# Minibinder variants against the ribonuclease P protein component from Actinomycetota

Target sequence: MAAPGEPEGEGRKRGRLSRSGDFDRAYRDGRSHANRHVVLYAFPRAPDDAGDEVRLGVSVGRKVGGAVERNKVKRAMREAFWGLSERLPSGHDFVLVGRSGVAELVDREGTPGLKDSIATLLDEASAA

Starting binder sequence: MTQKEKDLKKAIALNRKIFKTFYRLSKEGASEEEWLKAAEKDFNKLMAIIGDSDELLDEVLAAQ

Structure prediction before any mutation:
């Protein structure tokens, strides 16, 4: 049998987001919110995605301080975010980015102050 | 077009690009570190345009 066949094995290794409709839907359904201290990006997974867990990425720039200070701020941001877990929509990915003032907020008000700041953004994201 | 309007238009485009970067890499299974690093330059540009202007930032995010 000498039929030419499709390459087997790997299948499609990566999806391409070149179709504008797919991205336009995700952008329209996603949200980005910010205040003076943090930026919150939120995006729902596609309806055909089976996962319903929430995932979180945290970023803090080098201008916040050295590795110890950045890790302290990241830890506070993760604690504050997950302290609001009852309010998080399922099947979403979130990214929190600390703005330049976030370290001062953590120093002054600790995790509670940061939690209030993030909660305000979540309220804005849930408003229609 | 005024300079404020030019800045707003550019900032809106940058924010959309940042979101597109996060969405694409998250969907491809990239780690949070990879998707954040990929958007870092655009995020820095966006913040440079915004500066301390809460009004401009609010307008950028409301455009989504």
């Amino acid at each position: 049998m000498a039929a030419p066949g499709e390459p087997e094995g790997e299948g499609r290794k990566r999806g391409r987001l070149s179709r504008s409709g797919d991205f336009d839907r995700a952008y329209r359904d996603g949200r980005s919110h910010a205040n003076r201290h943090v930026v919150l990006y939120a995006f729902p997974r596609a309806p055909d995605d089976a996962g319903d867990e929430v995932r979180l990425g945290v970023s803090v720039g080098r201008k916040v301080g050295g590795a110890v200070e950045r890790n302290k701020v990241k830890r506070a941001m993760r604690e504050a975010f997950w302290g609001l877990s009852e309010r998080l929509p399922s099947g979403h990915d979130f990214v929190l980015v600390g703005r330049s003032g976030v370290a001062e907020l953590v120093d002054r008000e600790g995790t509670p102050g940061l939690k209030d700041s993030i909660a305000t953004l979540l309220d804005e994201a849930s408003a229609a | 077009m005024t300079q404020k309007e030019k800045d707003l238009k550019k900032a809106i485009a940058l924010n959309r690009k940042i979101f597109k970067t996060f969405y694409r890499l998250s969907k491809e299974g990239a780690s949070e570190e990879e998707w954040l690093k990929a958007a870092e330059k655009d995020f820095n540009k966006l913040m440079a345009i915004i500066g301390d202007s809460d009004e401009l930032l609010d307008e950028v995010l409301a455009a989504q």

All structures and binding effects here are computed predictions, not measurements.

## Phenylalanine 22 to tyrosine, alanine 38 to valine

Does editing the binder's phenylalanine 22 to tyrosine and alanine 38 to valine leave binding unchanged? No, predicted binding goes up, and this mutant becomes the template for further edits. Binder Phe22 lies against target Tyr41, Phe43 and Val95; tyrosine keeps the Phe43 contact and hydrogen-bonds to target Asp93. Position 38 makes no lasting contact, so the new hydroxyl is the likelier cause, though neither edit is tested alone.

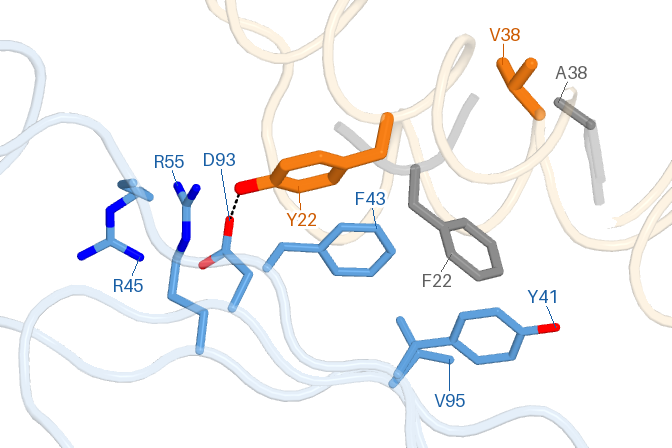
Phenylalanine 22 to tyrosine and alanine 38 to valine (old side chains gray, new orange), with target residues including Phe43 and Asp93 in blue. Dashes in these pictures mark polar contacts in a single prediction; only those that persist from model to model count as bonds in the text.

## Leucine 57 to phenylalanine

Would leucine 57 to phenylalanine be a gain or a loss for binding? A predicted loss, so leucine stays. In the binder's third helix, leucine rests on target Ala34 and Arg99. The ring meets target Val39 and Val97 instead and the binder shifts, suggesting that it fits leucine's site poorly.

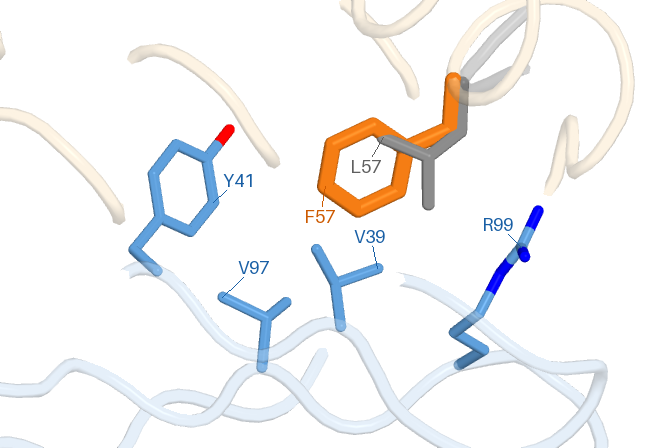
Leucine 57 to phenylalanine near target Val39 and Val97, with the old binder overlaid on the new pose.

## Serine 53 to tyrosine

Is binding lost with serine 53 to tyrosine? No, it is predicted to hold, and the template keeps serine. Both residues only graze target Arg99 from a binder loop, so the ring apparently adds little.

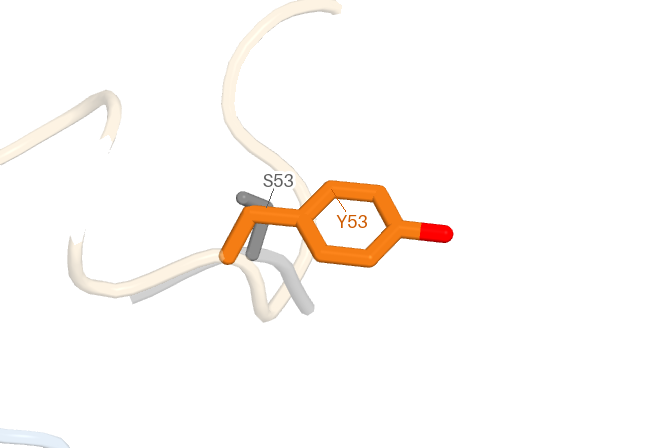
Serine 53 to tyrosine, with no target residue near enough to draw.

## Tyrosine 23 to glycine

How does tyrosine 23 to glycine affect complex formation? It is predicted to make little difference, and tyrosine stays. Glycine gives up packing against target Ala26, Tyr27 and Phe43, plus a hydrogen bond to the Ala26 backbone. The contacts do not explain this tolerance.

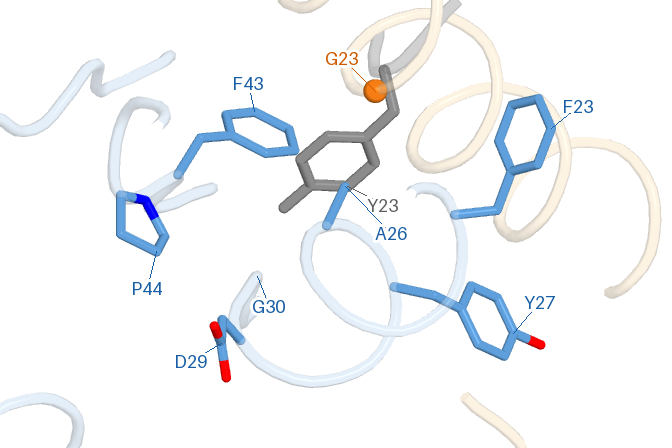
Tyrosine 23 to glycine, with target Ala26, Tyr27 and Phe43.

## Leucine 36 to lysine, glutamate 40 to asparagine

Should leucine 36 to lysine and glutamate 40 to asparagine go into affinity maturation? No; together they are predicted to undermine binding. In the binder's second helix, Leu36 covers target Gly57 and Val95, whereas lysine loses that packing and brings its positive charge near target Arg78. Position 40 only brushes target Ser59 either way, making lysine the likelier culprit.

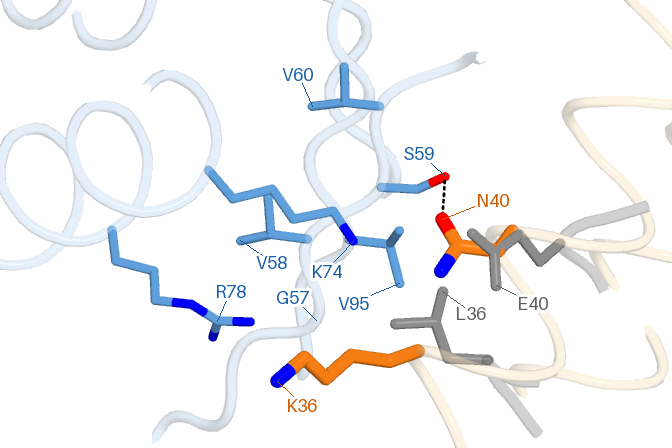
Leucine 36 to lysine and glutamate 40 to asparagine, with target Gly57, Ser59, Arg78 and Val95.

## Lysine 20 to isoleucine, alanine 48 to arginine

Is binding preserved, improved or reduced following lysine 20 to isoleucine and alanine 48 to arginine? Preserved, by prediction, and neither edit is kept. Binder position 20 trades one target ring, Tyr27, for another, Phe23, while position 48 has no stable contact before or after.

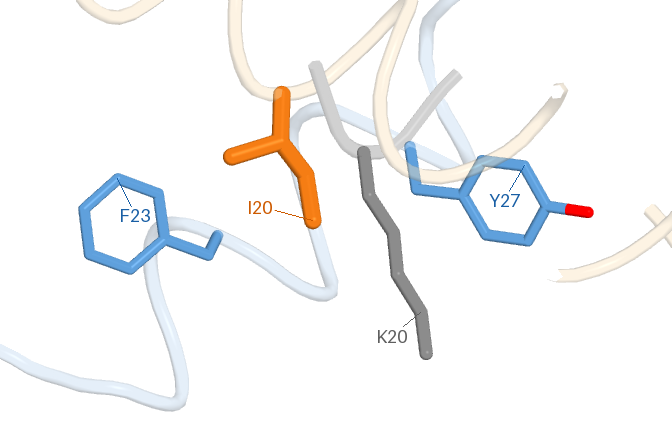
Lysine 20 to isoleucine, with target Phe23 and Tyr27.

## Leucine 57 to arginine, glutamate 59 to lysine

Do leucine 57 to arginine and glutamate 59 to lysine leave binding unchanged? No, predicted binding goes down, so the template stands. Arginine still reaches target Ala34 and adds Asn35, but replaces leucine's packing against target Arg99 with a nearby like charge. Repulsion is plausible, although the edit at binder position 59, which lacks steady contacts, may contribute.

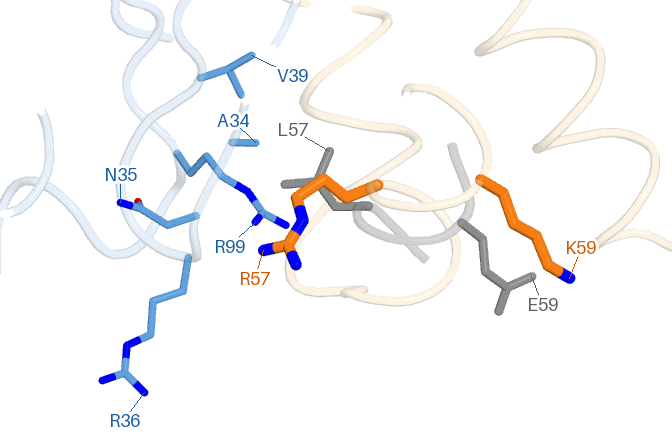
Leucine 57 to arginine and glutamate 59 to lysine, with target Ala34, Asn35 and Arg99.

## Phenylalanine 19 to leucine, aspartate 52 to glutamate

Would phenylalanine 19 to leucine with aspartate 52 to glutamate be a gain or a loss? A loss in modelled binding, and both are dropped. From the binder's first helix, Phe19 spans target Tyr27, Gly30, Arg31, Tyr41 and Phe43; leucine reaches only the last two. Glutamate also loses aspartate's hydrogen bond to target Ser100, so either edit could be responsible.

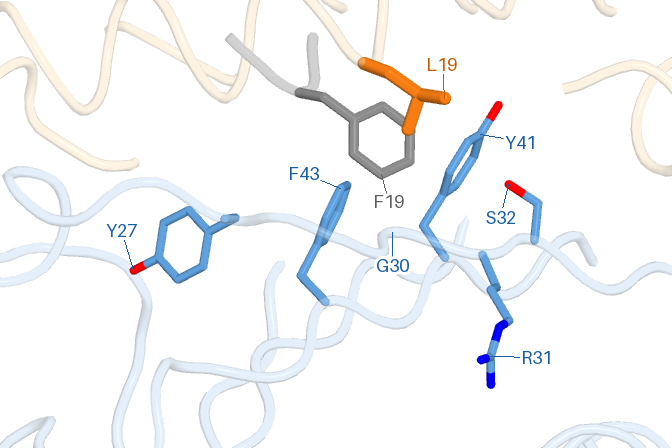
Phenylalanine 19 to leucine, with target Tyr27, Gly30, Arg31, Tyr41 and Phe43.

## Tyrosine 22 to threonine, serine 53 to valine

Is binding lost with tyrosine 22 to threonine and serine 53 to valine? Yes, predicted binding declines sharply, and the mutant is set aside. Threonine still touches target Phe43 but loses tyrosine's packing and hydrogen bond with target Asp93. Valine, like serine, hardly meets target Arg99, so the shortened residue 22 probably matters more.

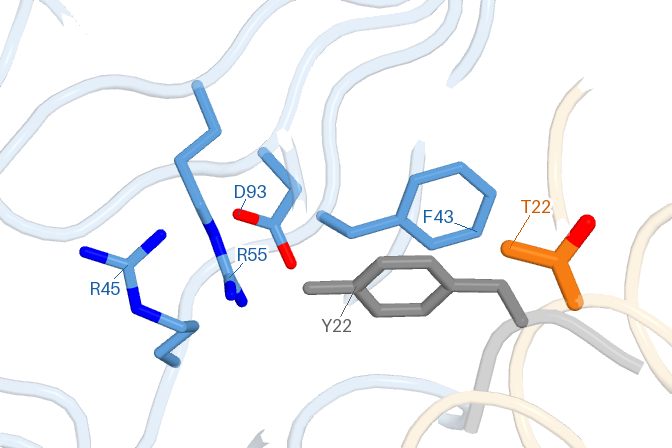
Tyrosine 22 to threonine, with target Phe43 and Asp93.

## Lysine 27 to methionine

What does lysine 27 to methionine do to complex formation? It is predicted to leave it unaffected, so lysine remains. Both side chains lean on target Phe23, and removing the positive charge near target Arg19 brings no evident benefit.

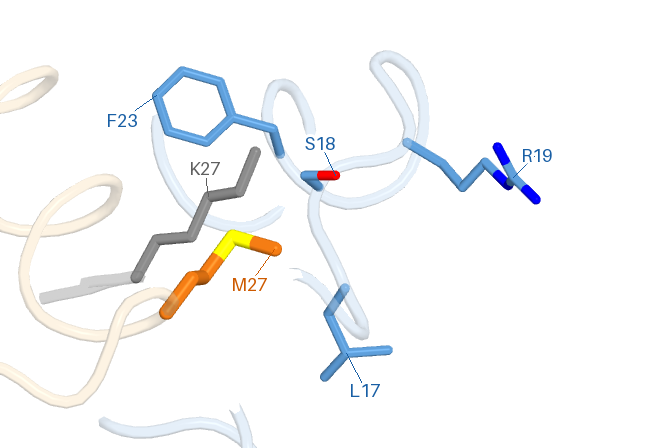
Lysine 27 to methionine, with target Arg19 and Phe23.

## Asparagine 44 to serine

Should asparagine 44 to serine go into affinity maturation? It is optional; predicted binding is unaffected, and the template keeps asparagine. That residue only skims target Gly61, so little seems lost when serine makes no lasting contact.

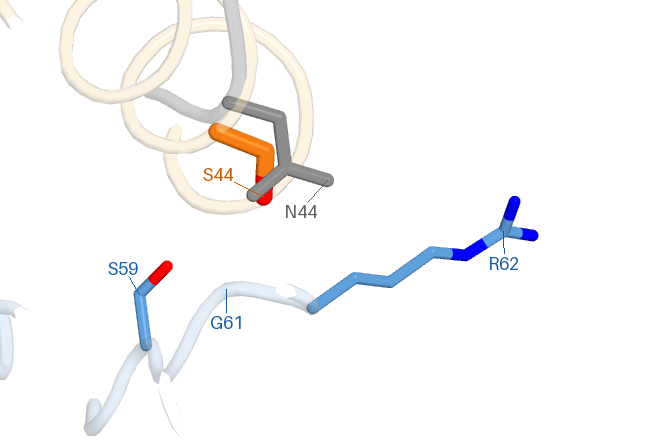
Asparagine 44 to serine, with target Ser59, Gly61 and Arg62.

## Asparagine 15 to glutamate

Is binding preserved, improved or reduced following asparagine 15 to glutamate? Reduced, by prediction, so asparagine stays. It hydrogen-bonds from the binder's first helix to target Tyr41. The longer, charged glutamate lies against that ring and bonds to target Ser32 instead, apparently a poorer arrangement.

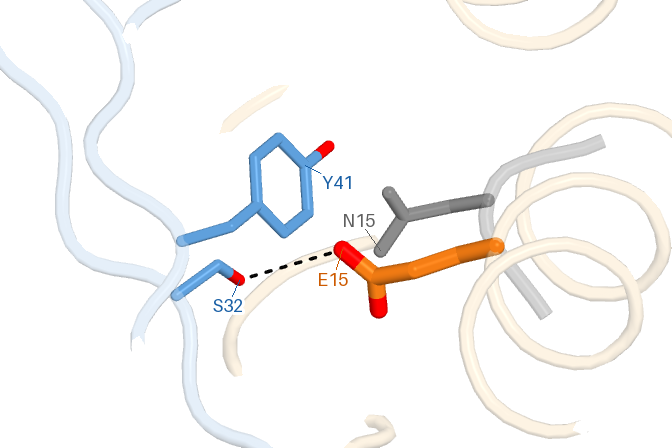
Asparagine 15 to glutamate, with target Ser32 and Tyr41.

## Leucine 57 to methionine

Does leucine 57 to methionine leave binding unchanged? No, predicted binding rises, and this mutant becomes the template. Methionine keeps leucine's contacts with target Ala34 and Arg99. Nearby, the backbone of binder Ser53 gains a hydrogen bond to target Arg99, while binder Asp52 loses its bond to target Ser100. A flexible, uncharged chain may settle here more easily than a branched, aromatic or positive one.

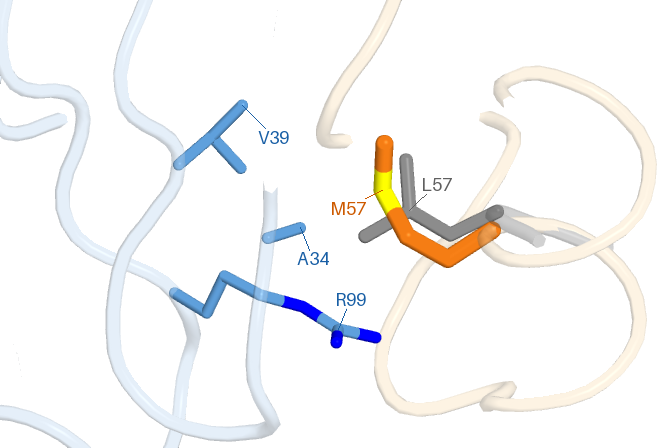
Leucine 57 to methionine, with target Ala34, Val39 and Arg99.

## Phenylalanine 19 to aspartate

Would phenylalanine 19 to aspartate be a gain or a loss for binding? A large predicted loss, so phenylalanine stays. Its contacts with target Gly30, Arg31, Ser32, Tyr41 and Phe43 disappear, and the binder docks differently, with aspartate salt-bridged to target Arg75. The ring probably anchors the original placement.

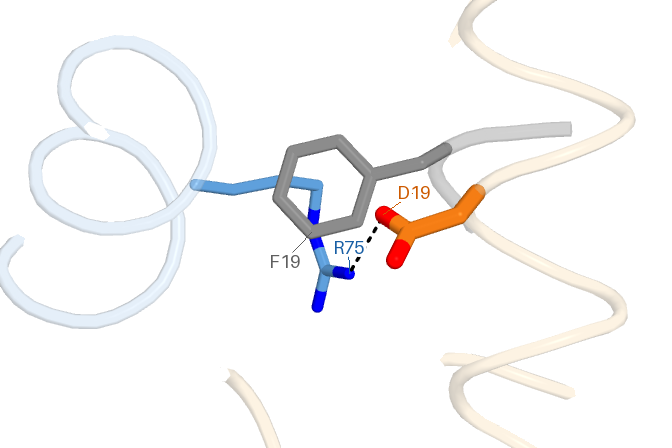
Phenylalanine 19 to aspartate near target Arg75, with the old binder overlaid on the new pose.

## Asparagine 15 to methionine

Is binding lost with asparagine 15 to methionine? Yes, computed binding falls steeply, and the edit is dropped. Methionine loses the hydrogen bond to target Tyr41 and scarcely reaches target Ser32. Both replacements at this position forfeit that bond, which suggests it matters.

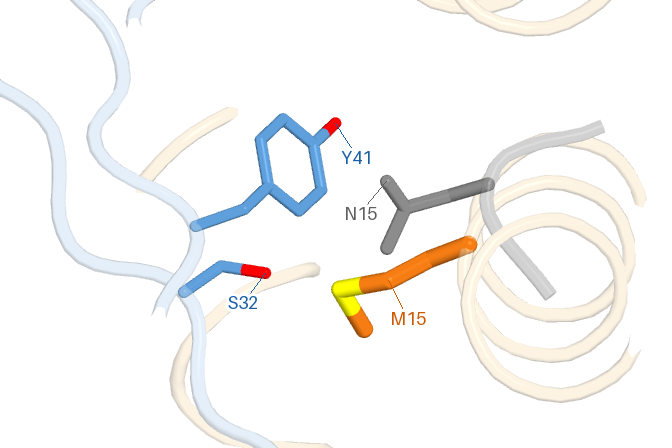
Asparagine 15 to methionine, with target Ser32 and Tyr41.

## Glutamate 32 to phenylalanine

How does glutamate 32 to phenylalanine affect complex formation? It is predicted to favor it, and this mutant becomes the template. In the binder's second helix, glutamate forms a salt bridge with target Arg55; phenylalanine instead spreads across target Arg55, Leu56, Gly57 and Asp93. Broader packing on these strands seems to outweigh the lost charge pair.

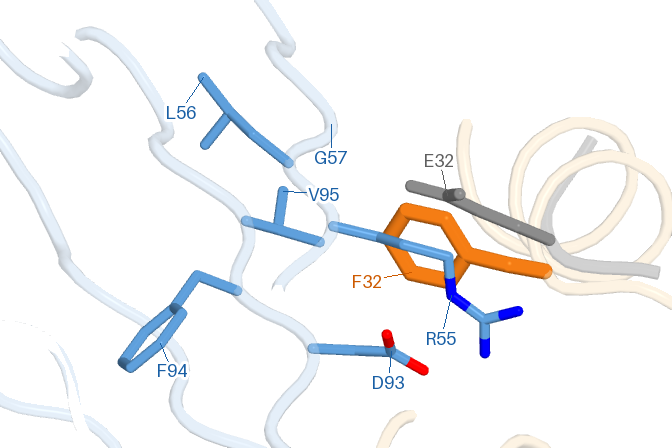
Glutamate 32 to phenylalanine, with target Arg55, Leu56, Gly57 and Asp93.

## Isoleucine 50 to aspartate

Should isoleucine 50 to aspartate go into affinity maturation? It is optional; modelled binding holds level, and isoleucine stays. Isoleucine only grazes target Arg99, whereas aspartate forms a salt bridge with it and a backbone hydrogen bond to target Lys63. The cost of stripping water from the charges may offset these gains.

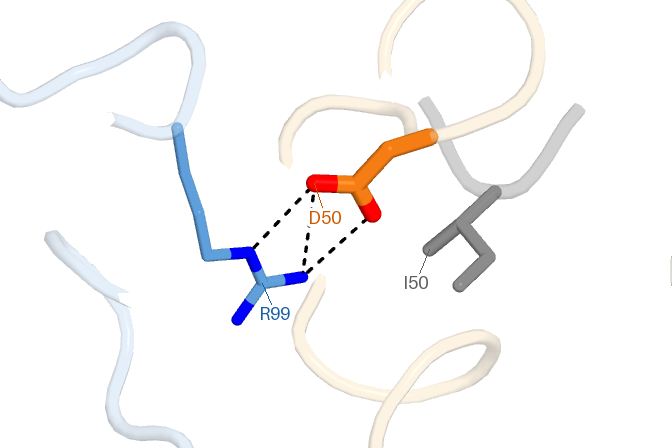
Isoleucine 50 to aspartate, with target Arg99.

## Serine 53 to asparagine

Is binding preserved, improved or reduced following serine 53 to asparagine? It is expected to be preserved, and the template keeps serine. The binder's backbone hydrogen bond to target Arg99 fades to a glancing contact, so that bond appears dispensable.

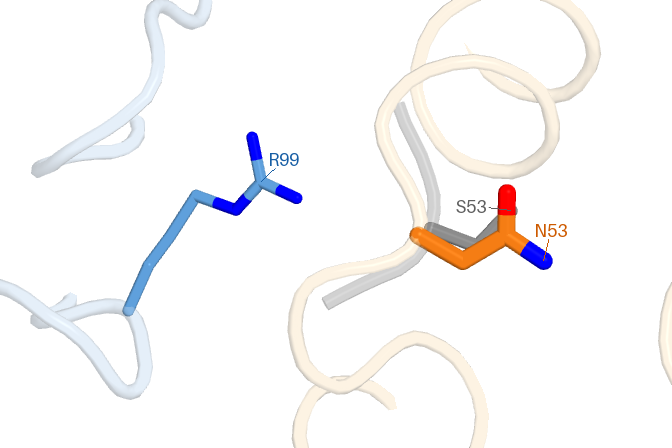
Serine 53 to asparagine, with target Arg99.

## Tryptophan 35 to phenylalanine

Does tryptophan 35 to phenylalanine leave binding unchanged? Yes, predicted binding is about the same, and tryptophan remains. The smaller ring loses contact with target Val95 but still meets target Phe43, which may suffice.

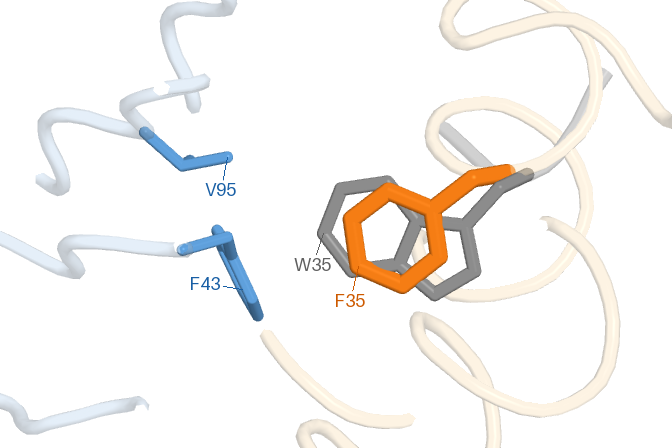
Tryptophan 35 to phenylalanine, with target Phe43 and Val95.

## What this target wants from a binder

The best design combines phenylalanine 22 to tyrosine, glutamate 32 to phenylalanine, alanine 38 to valine and leucine 57 to methionine. It is predicted to bind far better than the start, with a confidently modelled interface.

Final binder sequence: MTQKEKDLKKAIALNRKIFKTYYRLSKEGASFEEWLKVAEKDFNKLMAIIGDSDELMDEVLAAQ

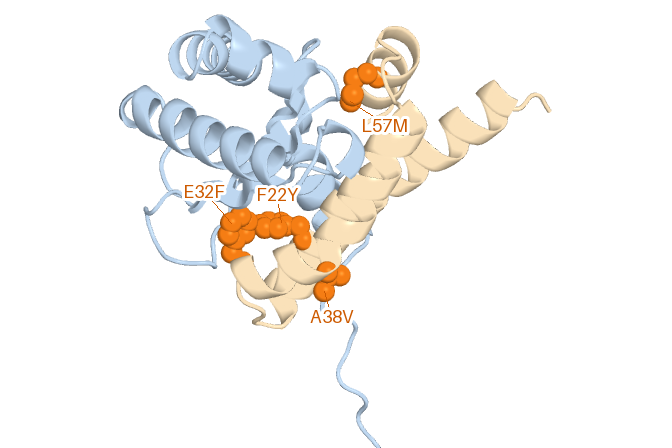
The final complex, with the target pale blue, the binder pale orange and side chains that differ from the start as orange spheres.

The predictions favor aromatic side chains over the target's strands: binder Phe19 on target Tyr41 and Phe43, and binder Phe32 across target Arg55 to Gly57. They also favor two well-placed hydrogen bonds, from binder Asn15 to target Tyr41 and, judging from paired edits, from binder Tyr22 to target Asp93. Beside target Ala34 and Arg99, flexible, uncharged methionine is the best residue tried at binder position 57.

Binder positions 20, 23, 27, 35, 44, 48, 50 and 53 each accept a substitution with little predicted effect, even where contacts change. The predictions argue against replacing binder Asn15, or placing aspartate at 19 or phenylalanine at 57. Paired edits also caution against shrinking binder residues 19 and 22, and against positive charges at 36 and 57, which face target arginines.